# Side-chain replacements in a minibinder for 5-formyltetrahydrofolate cyclo-ligase

The target is 5-formyltetrahydrofolate cyclo-ligase from Bacillota.

Target sequence: MKTKEEIRKEMLEMRNTITKDYVFTNSKKILEQLLTVEEFVNSNCVSIYLSFGNEVDTFLIVEWLKQNNKRIVVPYTEKNEIKLTPVYVNDMDEDLTESLFGYPEPIIERVKFARLDEIDFVIVPGVAFDDSKSRIGYGKGYYDQYLSRFNPDVRFAGLAYDFQLLDLIPNEQHDIKMDIIISEKRLIR

Starting binder sequence: MRYGLDYDELTRDELLDIAEASLSVPLNGPGMLPPLFQIAIYLRKHGFRGAERFARAVEDYAEGPSADEDELKDVVRVLIEVLEAQ

A model of the two together, with the target as the first chain:
Amino acid sequence: MKTKEEIRKEMLEMRNTITKDYVFTNSKKILEQLLTVEEFVNSNCVSIYLSFGNEVDTFLIVEWLKQNNKRIVVPYTEKNEIKLTPVYVNDMDEDLTESLFGYPEPIIERVKFARLDEIDFVIVPGVAFDDSKSRIGYGKGYYDQYLSRFNPDVRFAGLAYDFQLLDLIPNEQHDIKMDIIISEKRLIR
Amino acid sequence: MRYGLDYDELTRDELLDIAEASLSVPLNGPGMLPPLFQIAIYLRKHGFRGAERFARAVEDYAEGPSADEDELKDVVRVLIEVLEAQ
């Protein structure tokens, strides 16, 4: 069985080869699949990551959430802690800034913290997923810790291109599984 | 308006800026790890000396329960030296 390190290297190298047109086209298909998920469509407050590089383009999903009057929460990384803290984002231009590393992040002085009990759906990033809904992230267990804090009725959806869906990936007893995995080709529930 | 550097077309100065910033802040959170992995891919693709050492350091940081941020920063310091020598 490949290690998490081997899978990360292979998946990230493969994702680096895709074009911007591929990202846009397939991210639209992923949004279309997501819109068939009743738990998402009926949600009121969604936690969503802000995509980086060739990740599935979550800004398409953010735009849908805005147009449909859903509250938007972005996980924020506390300094010196392996901890994601949810914050509201009301205006993508005023509440976000670009880091020196090129990823968007909340301007913490301008945004308000969200309570975990206000969030009813979580969109989760990953490098790889499998048919049993296990996930490999970028490391350090940030999302495993974050997801463990939600009530059991909150649904977790992993987004990936279909090439990131593997038959089996290594997992550990305390890893948090997804409820739903969505690619441009499949919805795994 | 979309955010992000184009990691396929990084300049030497952009790469130096990223490397220096990584020394000046805690390397914590999923927001920091994706850029680090992307840098590793860039270094391998372009044949930089030390690319495999850098990639190893990022993976050790990502996976190790006792991963040492200081070890990753030491490797980043070497990368800066290599970039400045070019």

All structures and binding changes here are computed predictions, and none has been confirmed by measurement.

## The binder's N-terminal loop

How does Y3->V alter the way the binder recognises the target?

Result: Predicted recognition is about the same, so the starting sequence remains the working design. Y3 rests against target E98 and P104, while the smaller valine keeps only P104. The ring's extra reach appears dispensable.

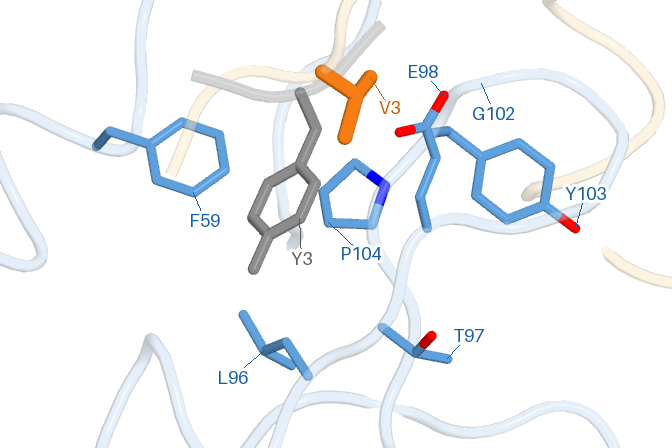
Y3->V near target E98 and P104, with the old side chain gray, the new one orange and target residues blue. Throughout, dashed lines are the polar contacts of just the one model drawn; only those that persist from model to model count as bonds in the text.

Would dropping L5->Y from the panel mean missing a better binder?

Result: No, it is predicted to bind about the same and is not kept. Leucine only grazes target E98 and L100 through G102. Tyrosine settles against F101, without a clear benefit.

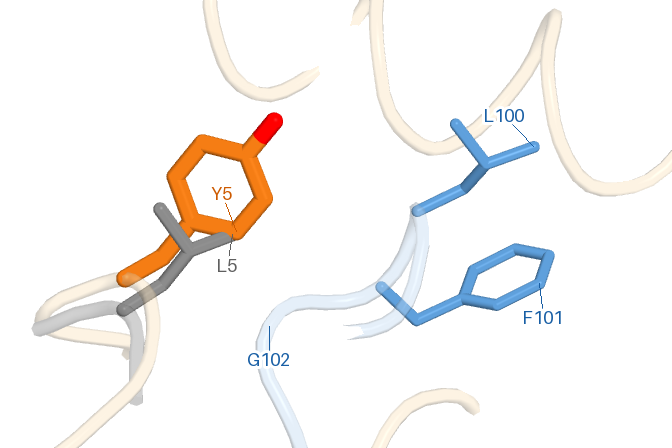
L5->Y with target L100, F101 and G102.

## Helix 2 and the loop leading into it

Does P26->D reduce binding to the target?

Result: No, predicted binding holds, and the working design is unchanged. The loop proline hardly reaches target N80. Aspartate lies against K79 and N80 and hydrogen-bonds to the N80 backbone, perhaps gaining little because water competes for such polar contacts.

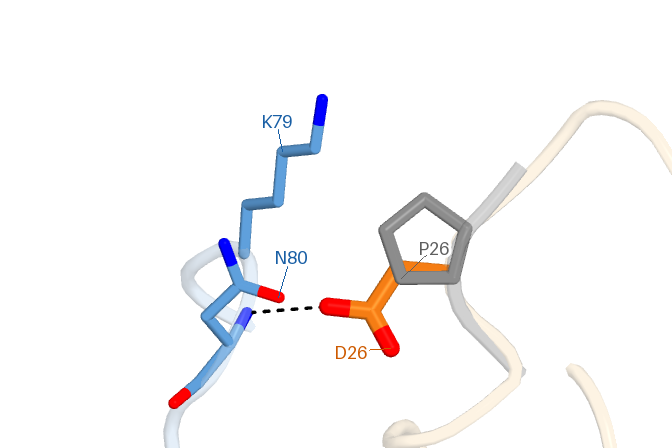
P26->D with target K79 and N80.

How should the M32->Q variant rank against the working design?

Result: About level in predicted binding, so methionine stays. Glutamine preserves this helix 2 position's contact with target F101 and adds a hydrogen bond to Y103. A flexible side chain of similar size seems acceptable even when polar.

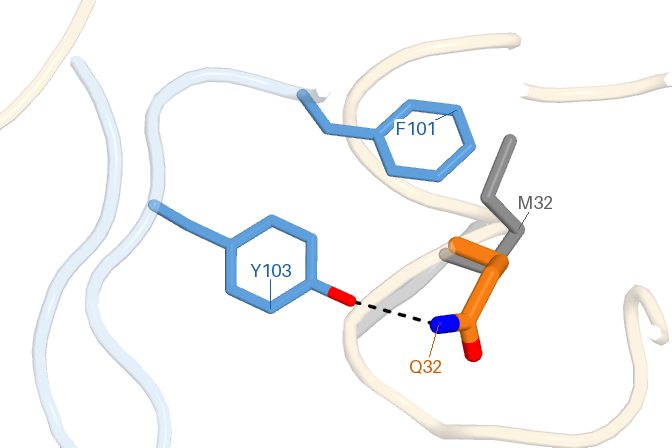
M32->Q with target F101 and Y103.

How does F37->L alter recognition of the target?

Result: Predicted recognition improves, and this variant becomes the working design. In helix 2, phenylalanine contacts target R8, L12 and Y138, whereas leucine keeps the latter two. Binder L5 and I39 now meet target F101 as A21 and V25 leave it, and binder S66 gains a backbone hydrogen bond to target K140. The smaller hydrophobic side chain may let the binder seat more comfortably.

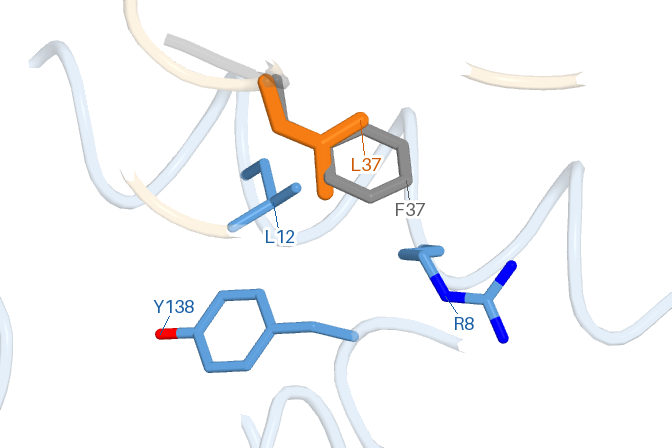
F37->L with target R8, L12 and Y138.

Would leaving out Q38->L mean missing a better binder?

Result: No, predicted binding falls sharply, and the replacement is discarded. Q38 in helix 2 hydrogen-bonds to target N16 and touches F52. Leucine cannot make that bond, which may explain why the variant has no reliable modelled placement.

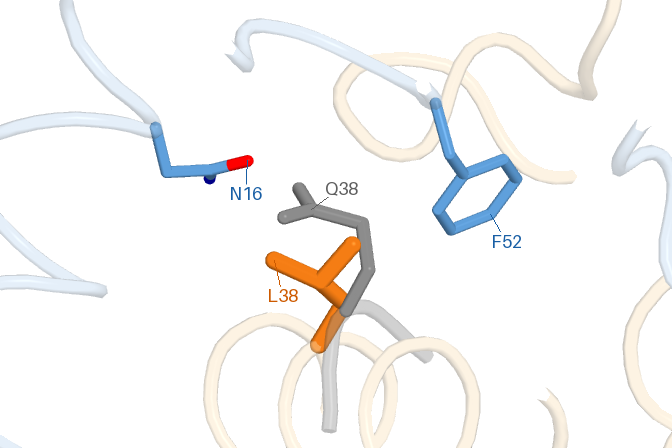
Q38->L with target N16 and F52.

## Helices 2 and 3 and the binder's loops

Does E52->D reduce binding to the target?

Result: Yes, the predicted loss is large, so glutamate stays. E52 in helix 3 only brushes target K9, and the aspartate variant's position on the target is uncertain. That faint contact does not explain the loss, though aspartate's lower helix propensity could contribute.

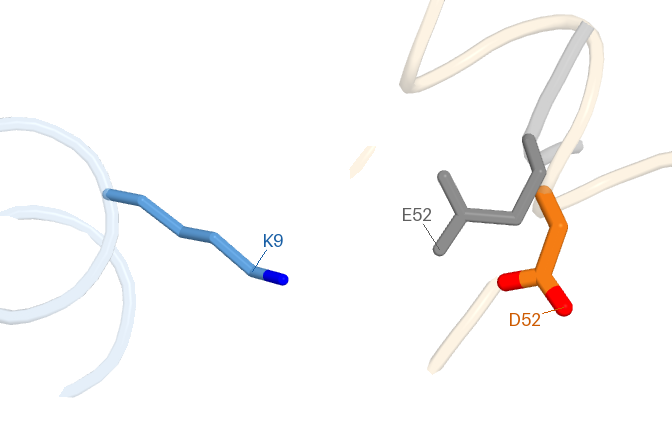
E52->D with target K9.

Where should the M32->F variant rank against the working design?

Result: Far below it in predicted binding, and it is set aside. Methionine in helix 2 fits against target F101 and Y103, but phenylalanine yields no dependable complex. Since glutamine is tolerated, the likely problem is the rigid ring's bulk.

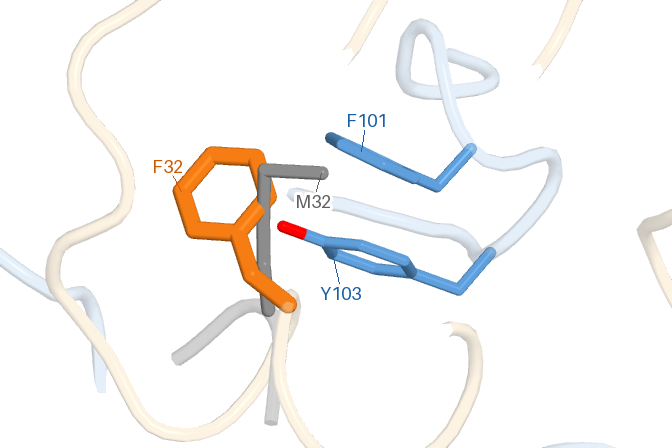
M32->F with target F101 and Y103.

How does D68->H change recognition of the target?

Result: Predicted recognition worsens greatly, so aspartate stays. This loop residue scarcely meets target N80, and the histidine variant cannot be placed with confidence. The contacts offer no explanation.

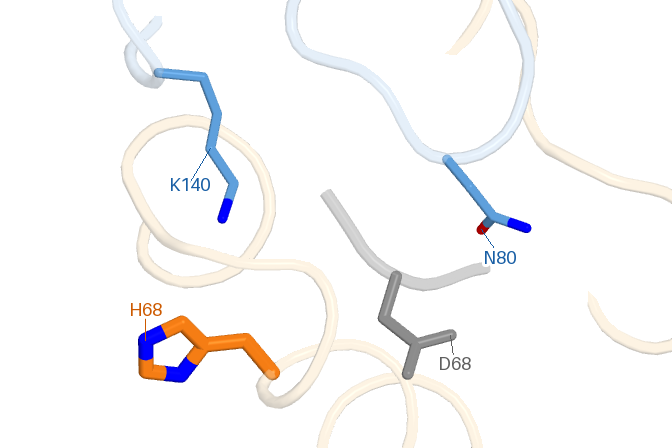
D68->H, with the variant laid onto the earlier design's pose, near target N80 and K140.

Would dropping L5->F mean missing a better binder?

Result: Yes, it is predicted to bind better and joins L37 in the working design. Leucine in the N-terminal loop already contacts target F101 and G102, and phenylalanine extends this to L100. Binder Y3 also gains a backbone hydrogen bond with target G53, although binder E63 loses its salt bridge to target R8.

The ring plausibly covers this hydrophobic patch more fully. Tyrosine's earlier neutral outcome comes from a binder lacking L37, so it is not a direct comparison.

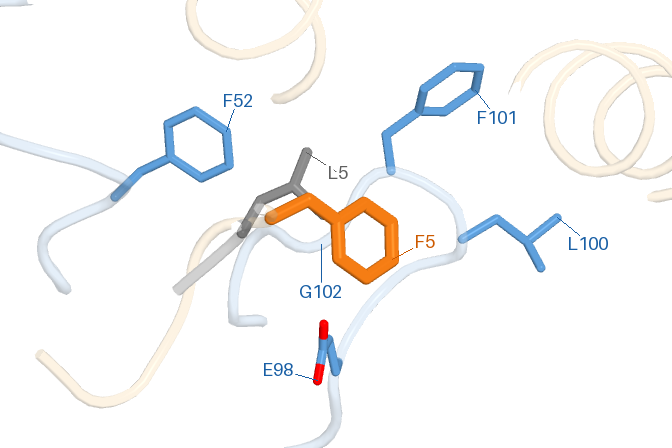
L5->F with target L100, F101 and G102.

Does L27->I weaken binding to the target?

Result: Yes, predicted binding drops steeply, and leucine is retained. L27, in the loop before helix 2, makes only glancing contact with target K79, and the variant has no trustworthy placement. Isoleucine's branching near the backbone might disturb the loop, but the contacts cannot settle this.

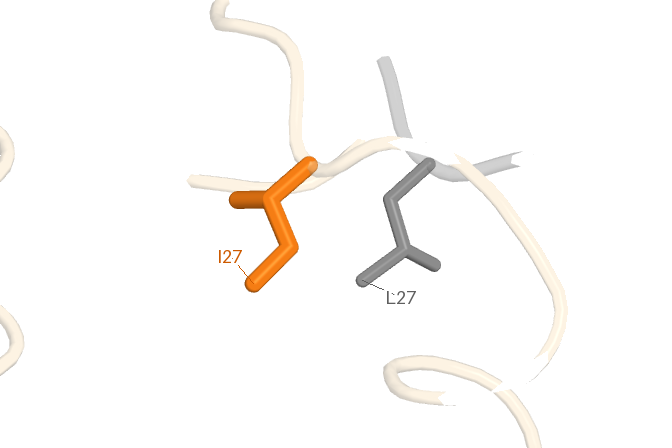
L27->I, with the variant laid onto the earlier design's pose and no target residue close enough to be drawn.

How should the Q38->F variant rank against the working design?

Result: Far lower in predicted binding, so glutamine stays. Phenylalanine cannot supply the hydrogen bond from helix 2 to target N16, and no convincing complex emerges. Two differently sized hydrophobic replacements now fare alike, suggesting that the polar amide matters.

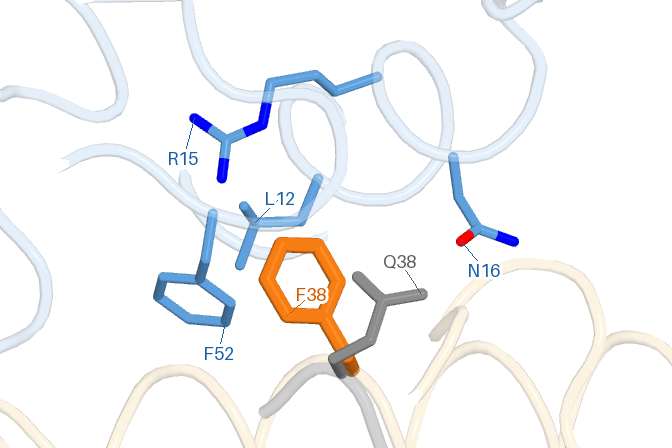
Q38->F with target L12, R15, N16 and F52.

How does R56->M affect recognition of the target?

Result: Predicted recognition is much worse, and the replacement is rejected. R56 in helix 3 has no consistent target contact in the working design, yet methionine leaves the binding arrangement in doubt. The arginine forms a salt bridge with target E5 in the starting model, so its charge may matter, though this is uncertain.

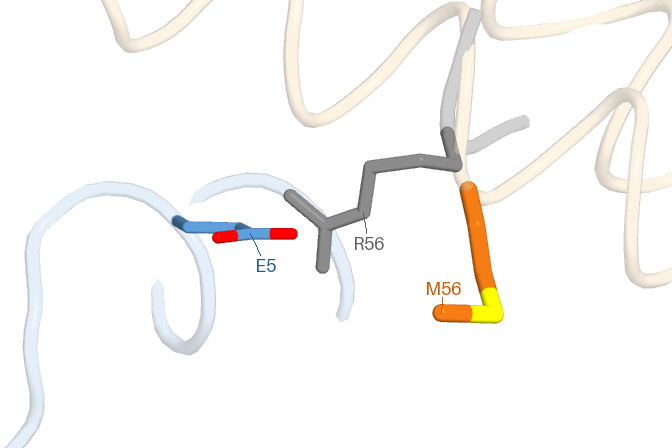
R56->M with target E5.

## Binder positions near target F101 and Y142

Would omitting L79->W mean missing a better binder?

Result: No, predicted binding declines, so leucine stays. In helix 4, leucine just skims target F101, whereas tryptophan presses against it. Binder Y7 loses its hydrogen bond to the F101 backbone, and binder I18 loses contact with target L100. Despite new contacts elsewhere, the large ring may unsettle the surrounding fit.

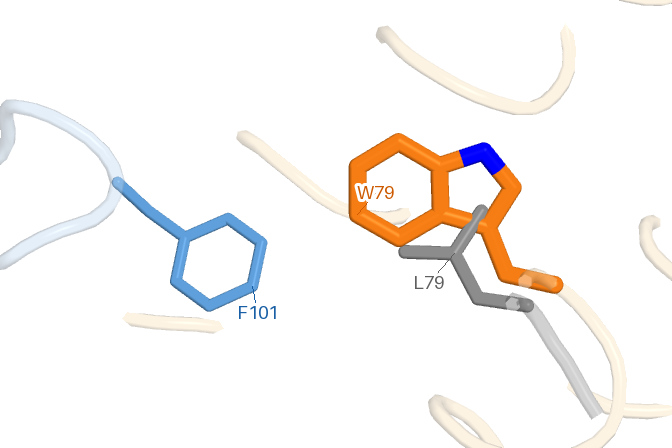
L79->W with target F101.

Does P30->F reduce binding to the target?

Result: No, predicted binding rises greatly, and this variant becomes the working design. Proline near the start of helix 2 contacts target T77 and Y142. Phenylalanine keeps both, adds P75, L84 and Y143, and hydrogen-bonds to Y142 through its backbone. It appears to fill a largely hydrophobic pocket that proline leaves partly empty.

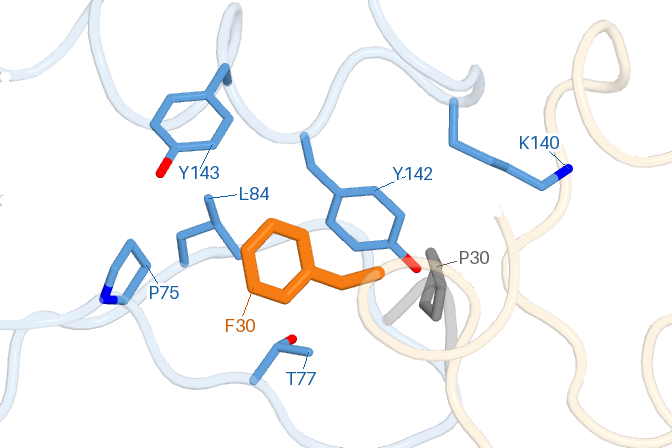
P30->F with target P75, T77, L84, Y142 and Y143.

Where should the F5->Y variant rank against the working design?

Result: About level in predicted binding, so phenylalanine stays. Both rings lie against target L100, F101 and G102 from the N-terminal loop. Tyrosine adds a hydrogen bond to the L100 backbone, but the shared ring seems to do the useful work.

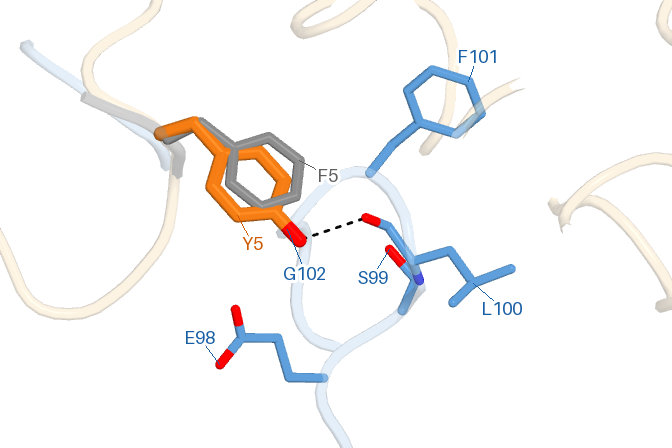
F5->Y with target L100, F101 and G102.

## What this target wants from a binder

The best design combines F37->L, L5->F and P30->F. It is predicted to bind far better than the start, with a confidently modelled interface.

Final binder sequence: MRYGFDYDELTRDELLDIAEASLSVPLNGFGMLPPLLQIAIYLRKHGFRGAERFARAVEDYAEGPSADEDELKDVVRVLIEVLEAQ

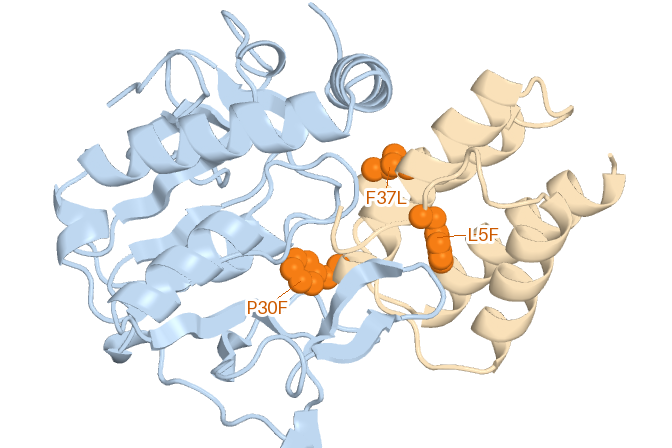
The whole final complex, with the target pale blue, the binder pale orange and side chains that differ from the start as orange spheres.

The predictions favor an interface centred on binder helix 2. Position 30 benefits most, with phenylalanine in the pocket formed by target P75, T77, L84, Y142 and Y143. Position 37 prefers leucine to phenylalanine beside target L12 and Y138. Position 38 favors glutamine, which hydrogen-bonds to target N16, and position 32 accepts flexible methionine or glutamine against target F101 and Y103.

In the N-terminal loop, position 5 favors an aromatic ring over target L100, F101 and G102, with tyrosine matching phenylalanine once L37 and F30 are present. Binder positions 3 and 26 tolerate the replacements tried. Binder R56, E59 and E63 form modelled salt bridges with target E5 and R8, although only R56 is probed here.

The predictions argue against hydrophobic replacements at binder position 38 and bulky rings at 32 or 79. They also favor retaining binder L27, E52, R56 and D68, since even a residue with little target contact can be costly to replace.